Engineer: The target is type 1 ribonuclease H from Haloquadratum: MSTDNNRLILTADGAASNNQSQTDRKAGIGYVISSAGTKITEQSQFLGQGELYTNNFAEYRAVIQGLEWIRQDYDLSSVSVDIHTDSQLLINQVRGEYSTNEPHLVEQRNTLQDLVSECDECQFKHVSESDENLVGRADTLASEATQQ

The starting antibody Fv, numbered sequentially along each of its heavy (HC) and light (LC) chains, is: VH: QVQLTESGPGLVAPSQSLSITCTVSGFSGTNFIVHWVRQPPGKGLEWLVVIYLFGATYYNSALKSRLSISKDNSKSQVFLKMNSLQTDDTAMYYCARKNTMSYWGQGTTLTVSS VL: DIELTQSPATLSVTPGDSVSLSCRASQSVYSLLHWYQQKSHESPRLLIKYASTLMSGIPSRFSGSGSGTDFTLSINSVETEDFGMYFCQQGYSRILTFGGGTKLEIK

In silico complex, binder last:
């Protein structure tokens, strides 16, 4: 019935531990997918441990895995996705406005750009954690995931 | 399935301008990344330019002063323009899609000859 | 710009041979190197992305390795449909560059 079933909001956040040892640093992600004000799913996932598992890497993975979740049940070419993140760096890098100098982030940026290009429509919105309840929930899911 | 089709003038005189179009079909989205790559006869591949999802562009350093790229998302088309053509601009011109260029058109031949 | 040097320029082999093609970068591109195949009268086709990730539909006799400045494309037991040109391409810089290519031809 409604074309609004083809408009999804992906709210995503990544977290990394404040561990002083970079080899012991842990990263996790959280994301919430909603449509028309109704929550469809929320996910929390431990990413891994090690030097490459930084906050920025987790921010990318949260968005990427959220889009991959959507792709399992939706045809991306027939949906519109609004991506909400508190990472302005991610947004500017994905848009090509900023250079991406870290090699592991270059691969993630490219992966995300390619996923976005599969969507009928996809837009990024920078959201403040204090301005958005779903950003707060995604942050909690990500932070809890680092403890696994 | 996604297809890319290049179209252009075929034969152009030296000092004129080139305009070629890449049309993306089989894909209804408005956000796409397109590269242009050329190949002179019997030679290797030369990357020319990319246009990103929201319009950011990066150009081959040696050709930047002669190149421009634009897109029309509503028609799923990307346009390459090159000024001041010389005979050594004779090549096959390809458009390719995605960051790792996983989709390629069949190419269109440009001959620059007086 | 980052220069990519491919060697050898031409490699003549008998079907069934195993071969390695080299790509050397003028500076580190980490693992951001991709390999393409171009058969006669065809468009390039992406074989391997990010040094070692085989694209869907590419036969498992193809593999890639390396990081930093030195990269190798290997073909185990070359088949007649494998001859053609092979190009490496770095994706680390905003300004992308291709290597000069290696021609794989049947002896």
């Amino acid at each position: 019935m409604s074309t609004d079933n083809n408009r999804l909001i992906l709210t995503a956040d990544g977290a990394a531990s404040n561990n002083q040892s970079q080899t012991d640093r842990k990263a996790g992600i959280g994301y919430v997918i909603s449509s028309a004000g109704t929550k469809i799913t929320e996910q929390s996932q431990f990413l891994g441990q090690g030097e490459l598992y930084t906050n920025n890497f987790a921010e990318y993975r949260a968005v990427i895995q959220g889009l991959e979740w959507i792709r399992q049940d939706y045809d991306l070419s027939s949906v519109s996705v609004d991506i909400h993140t508190d990472s302005q760096l991610l947004i500017n890098q994905v848009r090509g406005e900023y250079s991406t100098n870290e090699p592991h982030l270059v691969e993630q940026r490219n992966t995300l750009q390619d996923l976005v290009s599969e969507c009928d429509e996809c837009q990024f919105k920078h959201v403040s954690e204090s301005d958005e309840n779903l950003v707060g929930r995604a942050d909690t899911l990500a932070s809890e995931a680092t403890q696994q | 399935q996604v297809q890319l089709t290049e179209s252009g003038p075929g034969l152009v005189a030296p000092s004129q301008s080139l305009s070629i179009t890449c049309t993306v079909s089989g894909f209804s989205g408005t956000n796409f990344i397109v590269h242009w790559v050329r190949q002179p006869p019997g030679k290797g591949l030369e990357w020319l330019v990319v246009i990103y999802l929201f319009g950011a562009t990066y150009y081959n350093s040696a050709l930047k002063s002669r190149l421009s790229i634009s897109k029309d998302n509503s028609k799923s088309q990307v346009f390459l323009k090159m000024n001041s053509l010389q005979t050594d601009d004779t090549a096959m011109y390809y458009c390719a899609r995605k960051n790792t260029m996983s989709y390629w058109g069949q190419g269109t031949t440009l001959t620059v000859s007086s | 710009d980052i220069e990519l040097t491919q060697s050898p320029a031409t490699l003549s082999v008998t079907p069934g041979d195993s071969v390695s093609l080299s790509c050397r970068a003028s500076q580190s591109v980490y693992s951001l190197l991709h390999w393409y195949q171009q058969k006669s009268h065809e468009s390039p086709r992406l074989l391997i992305k990010y040094a070692s990730t085989l694209m869907s539909g590419i036969p498992s006799r193809f593999s890639g390795s390396g990081s930093g400045t030195d990269f190798t494309l290997s073909i185990n037991s070359v088949e007649t449909e494998d001859f053609g040109m092979y190009f490496c391409q770095q994706g680390y810089s905003r300004i992308l560059t291709f290597g000069g290519g290696t021609k794989l031809e049947i002896k």

Analyst: All structures and binding effects here are predictions from scoring modelled interfaces, not measurements.

Engineer: The first step is LC Tyr92 to Phe, in CDR-L3, where the tyrosine grazes target Asn101 and Pro103. What happens?

Analyst: The score is about level, so the starting design stays as the template. Phe still brushes target Asn101, and the hydroxyl seems to add little here.

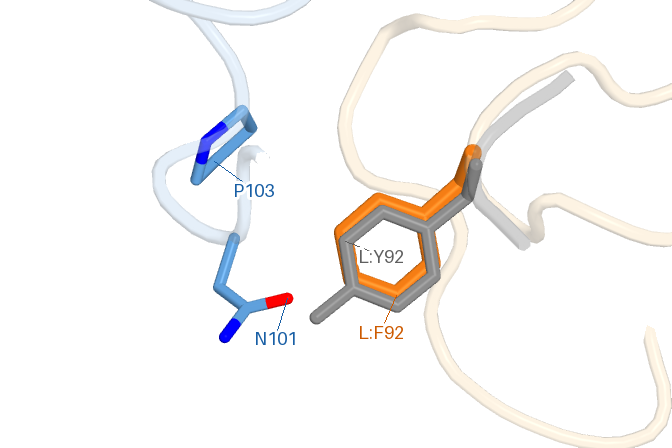
LC Tyr92 to Phe beside target Asn101 and Pro103, with the old side chain gray, the new one orange and target residues blue. In every panel, a dashed line is a polar contact in that particular model; the text goes by what most predictions agree on, which may be fewer bonds.

Engineer: What about LC Leu32 to Glu? This CDR-L1 leucine rests on target Pro103 and Val106.

Analyst: That is far inferior by the score, and no reliable binding pose emerges. A carboxylate probably suits this nonpolar patch poorly, especially with target Glu107 nearby.

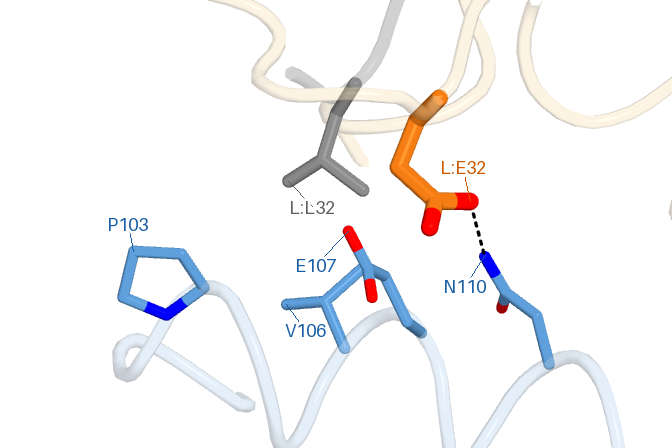
LC Leu32 to Glu, with target Pro103, Val106, Glu107 and Asn110.

Engineer: Next come HC Thr30 to Asp and HC Phe54 to Lys. The CDR-H1 threonine skims target Asp120, while the CDR-H2 phenylalanine lies against target Arg95 and Phe124.

Analyst: By the score the pair is greatly inferior, with no dependable pose. Each mutation puts a charge near a like one, and the second also removes an aromatic ring. Either could be responsible.

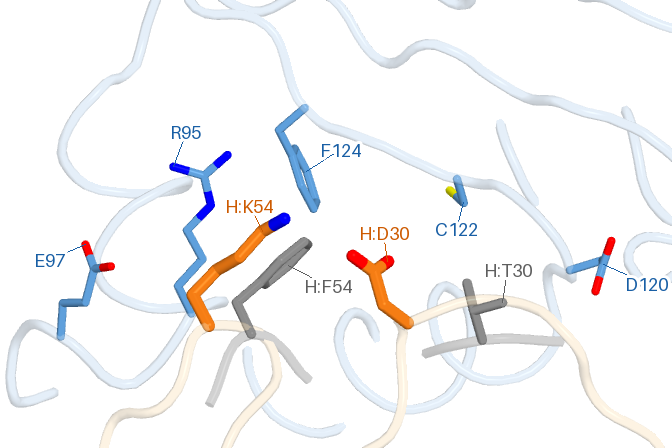
HC Thr30 to Asp and HC Phe54 to Lys, with target Arg95, Asp120 and Phe124.

Engineer: And LC Tyr50 to Trp, in CDR-L2, where the ring leans on target Glu107?

Analyst: It comes out far inferior by the score. Its placement is uncertain, so I can only suggest that the larger indole fits badly against the target helix.

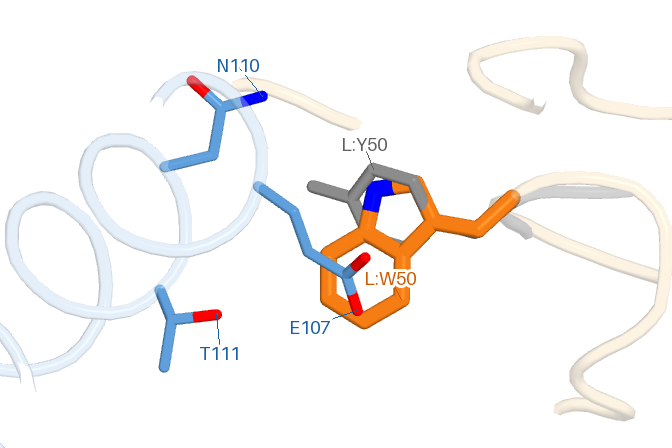
LC Tyr50 to Trp, laid onto the earlier pose, with target Glu107, Asn110 and Thr111.

Engineer: HC Asn31, in CDR-H1, lightly touches target Ser117, Glu121 and Cys122. How does HC Asn31 to Ser fare?

Analyst: The variant is heavily inferior by the score and has no trustworthy pose. Such faint contacts don't explain so large a drop.

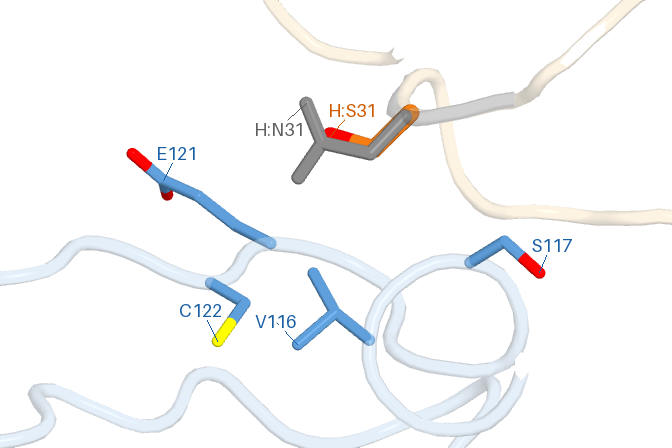
HC Asn31 to Ser, with target Ser117, Glu121 and Cys122.

Engineer: Take HC Asn99 to His, in CDR-H3. The asparagine hydrogen-bonds to target Asn110, Gln113 and Asp114.

Analyst: The score hardly moves, and the template stands. His bonds to target Asn110 and Gln113, and its backbone still holds Asp114, so one polar network apparently substitutes for another.

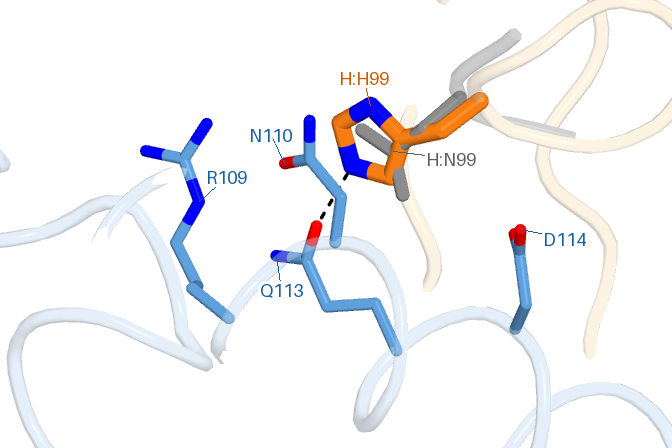
HC Asn99 to His, with target Asn110, Gln113 and Asp114.

Engineer: What of HC Tyr52 to Trp? This CDR-H2 tyrosine sits against target Gln113.

Analyst: Trp is superior by the score and enters the template. It spans target Gly96, Arg109 and Gln113, and that broader coverage plausibly helps. Elsewhere, HC Ser28 and Arg97 gain hydrogen bonds while the LC loses some contact.

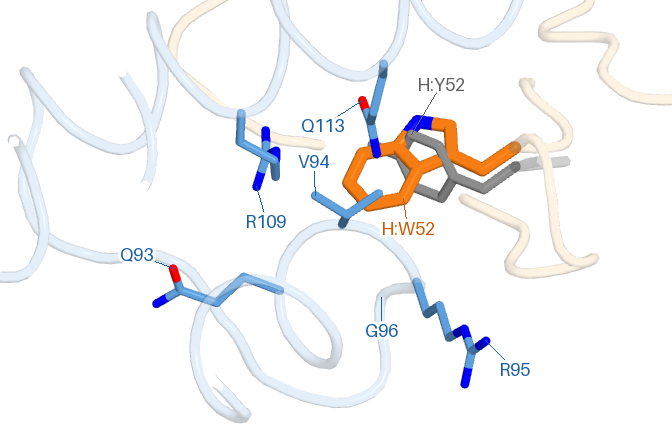
HC Tyr52 to Trp, with target Gly96, Arg109 and Gln113.

Engineer: Then HC Trp52 to Pro, replacing the ring that covers those target residues?

Analyst: The score rates it far inferior. Pro makes no lasting contact, the pose moves, and HC Phe54 leaves target Phe124. Proline probably cannot reach across the gap, and may distort the loop.

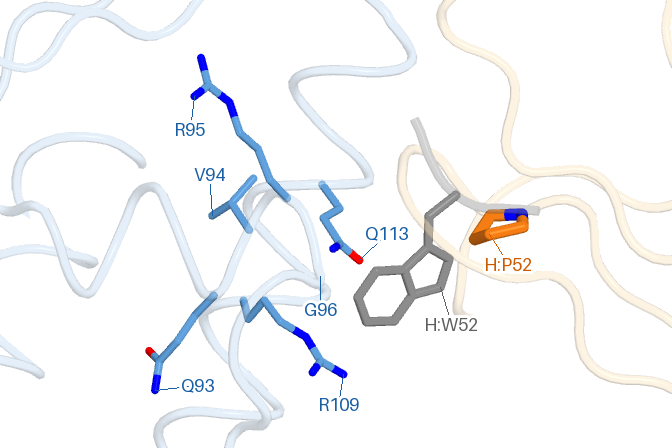
HC Trp52 to Pro, with target Gly96, Arg109 and Gln113.

Engineer: Suppose HC Trp52 to Gln comes with HC Leu53 to Lys. Beside the tryptophan's patch, the leucine nestles against target Gln113, Val116 and Ser117.

Analyst: Together they are much inferior by the score. Gln bonds to target Gln113, and Lys touches Val116 and bonds to its backbone. These bonds may not repay the lost nonpolar packing, though this step cannot separate the mutations.

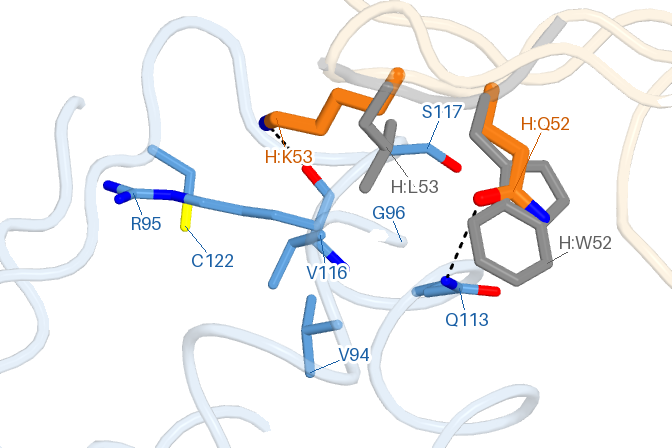
HC Trp52 to Gln and HC Leu53 to Lys, with target Gly96, Gln113, Val116 and Ser117.

Engineer: How about LC Arg94 to Glu, in CDR-L3? The arginine bonds to the backbone of target Tyr98, touches Ser99 and lies close to Arg109.

Analyst: This one is superior by the score and is carried forward. Glu forms a salt bridge with target Arg109, likely turning repulsion into attraction. LC Leu32 also regains target Pro103.

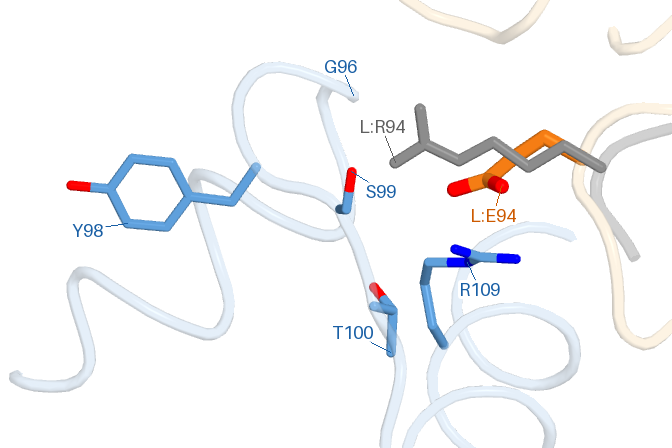
LC Arg94 to Glu, with target Tyr98, Ser99 and Arg109.

Engineer: Now HC Trp52 to Phe, again at the position facing target Gly96, Arg109 and Gln113.

Analyst: Phe is inferior by the score, so Trp stays. The smaller ring only grazes target Arg95, Gly96 and Gln113. It seems to lose packing without offering a hydrogen bond of its own.

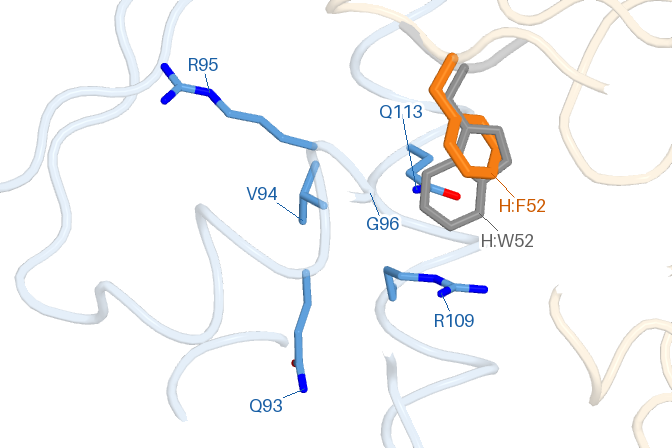
HC Trp52 to Phe, with target Arg95, Gly96, Arg109 and Gln113.

Engineer: Consider HC Leu53 to Pro with HC Asn99 to Ser. The leucine contacts target Gln113, Val116 and Ser117, and the asparagine bonds to target Asn110, Gln113 and Asp114.

Analyst: By the score this pair is superior, and both join the template. Pro keeps target Gln113 and Val116, while Ser bonds to target Asp114 through both side chain and backbone. HC Ile33 picks up target Ser117, and HC Asn31 bonds to the backbone of target Cys122. Smaller residues may let the loops settle closer, but neither mutation can be credited alone.

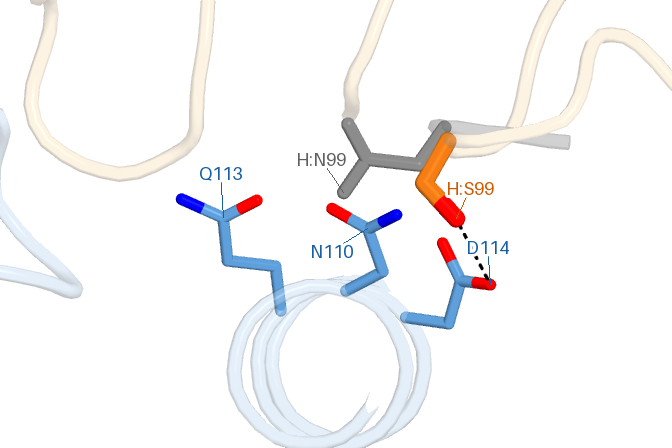
HC Asn99 to Ser, with target Asn110, Gln113 and Asp114.

Engineer: What does HC Ser28 to Pro do? This CDR-H1 serine now just skims target Asp120.

Analyst: It is essentially tied by the score and is not kept. Pro brushes target Ser77 and Asp120, suggesting a tolerant edge position.

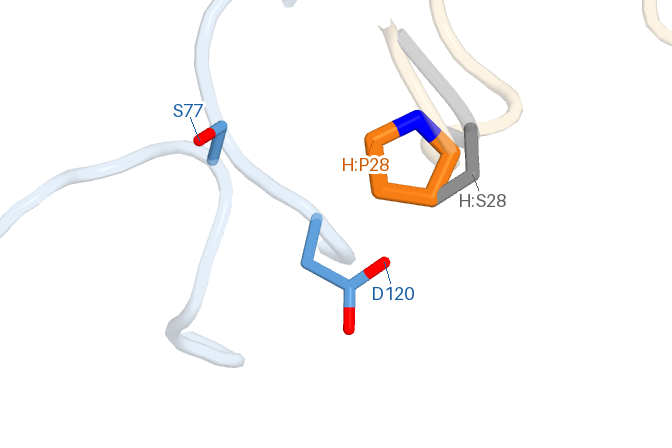
HC Ser28 to Pro, with target Ser77 and Asp120.

Engineer: And HC Gly29 to Leu with LC Tyr30 to Lys? The CDR-H1 glycine has slight contact with target Cys119 and Asp120, and the CDR-L1 tyrosine covers target Pro103.

Analyst: That combination is far inferior by the score, without a credible pose. Leu might crowd its loop, or Lys might be a poor substitute for a ring against proline. The effects can't be separated.

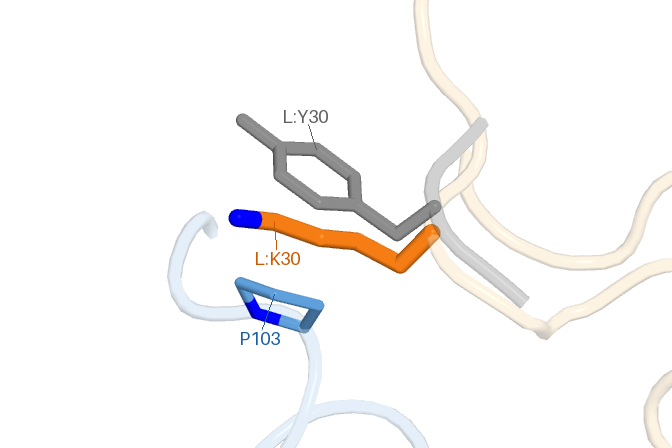
LC Tyr30 to Lys, laid onto the earlier pose, with target Pro103.

Engineer: What about HC Trp52 to Gln by itself, where the indole meets target Gly96, Arg109 and Gln113?

Analyst: The two are comparable by the score, and the template keeps Trp. Gln hydrogen-bonds to target Gln113, which may make up for the lost packing. That casts suspicion on HC Lys53 in the earlier pair, although the template has changed since.

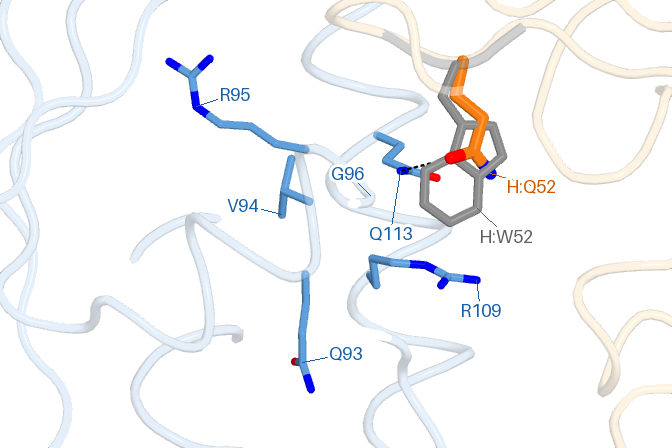
HC Trp52 to Gln, with target Gly96, Arg109 and Gln113.

Engineer: Next is HC Phe27 to Asp, in CDR-H1. The ring lies on target Ser77, Glu118 and Cys119.

Analyst: The score shows no real change, so the template holds. Asp only grazes target Ser77, while HC Lys98 gains a bond to target Ser117. The ring's packing appears dispensable.

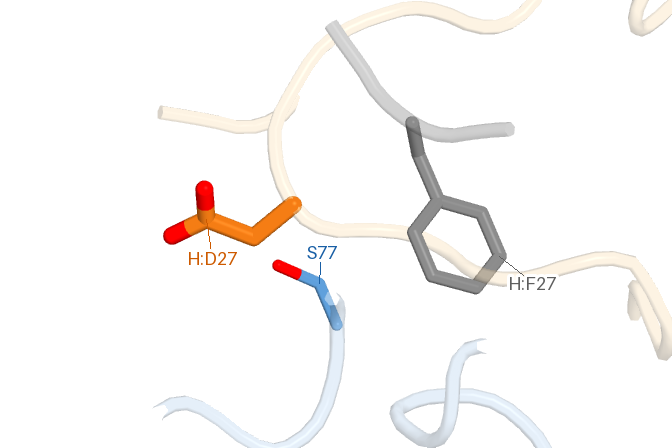
HC Phe27 to Asp beside target Ser77, with the old binder laid onto the new pose.

Engineer: Then HC Pro53 to Leu with HC Ser99 to Trp? The proline touches target Gln113 and Val116, and the serine touches target Asn110 and bonds to Asp114.

Analyst: These are inferior by the score and are dropped. Leu recovers target Ser117, and Trp bonds to target Asn110 but holds Asp114 only through its backbone. HC Ile33 and Phe54 lose packing, so the added bulk may unseat neighbors, though either mutation could be the cause.

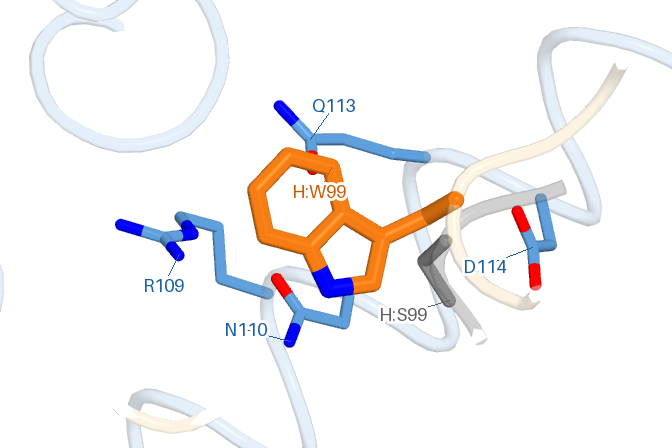
HC Ser99 to Trp, with target Asn110, Gln113 and Asp114.

Engineer: Which design is best overall?

Analyst: The one carrying HC Tyr52 to Trp, HC Leu53 to Pro, HC Asn99 to Ser and LC Arg94 to Glu. It is far superior to the start by the score, with a confidently predicted interface: VH: QVQLTESGPGLVAPSQSLSITCTVSGFSGTNFIVHWVRQPPGKGLEWLVVIWPFGATYYNSALKSRLSISKDNSKSQVFLKMNSLQTDDTAMYYCARKSTMSYWGQGTTLTVSS VL: DIELTQSPATLSVTPGDSVSLSCRASQSVYSLLHWYQQKSHESPRLLIKYASTLMSGIPSRFSGSGSGTDFTLSINSVETEDFGMYFCQQGYSEILTFGGGTKLEIK

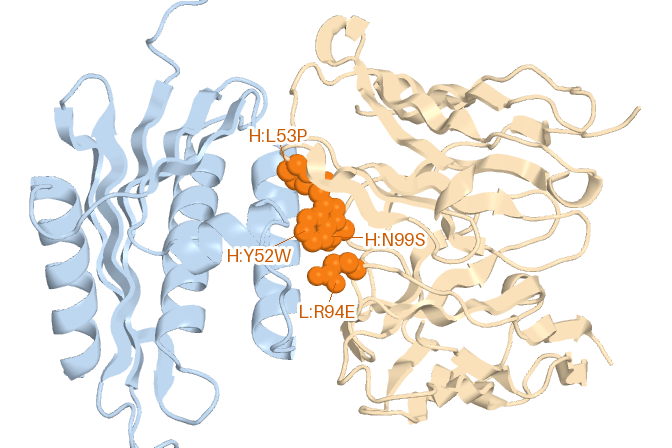
The final complex, with the target pale blue, the binder pale orange and the side chains that differ from the start as orange spheres.

Engineer: So what does this target want from a binder?

Analyst: The predictions favor a close fit along the target's helical stretch from Pro103 to Glu118. At one end, LC Tyr30 and Leu32 give target Pro103 and Val106 nonpolar cover, and LC Tyr50 meets target Glu107 and Asn110. Further along, HC 52 favors a broad Trp or a hydrogen-bonding Gln facing target Gln113, while HC Phe54 covers target Val94, Arg95, Val116 and Phe124.

Compact HC Pro53 and Ser99 do well together, with the serine bonding to target Asp114 and HC Lys98 pairing with target Glu118. LC 94 favors an acid near target Arg109, although that salt bridge is not evident in the final model. HC 27 and 28 look tolerant.

The predictions argue against charges on the nonpolar patches, Pro or Phe at HC 52, Trp at LC 50, Ser at HC 31, and enlarging HC 53 and 99 together.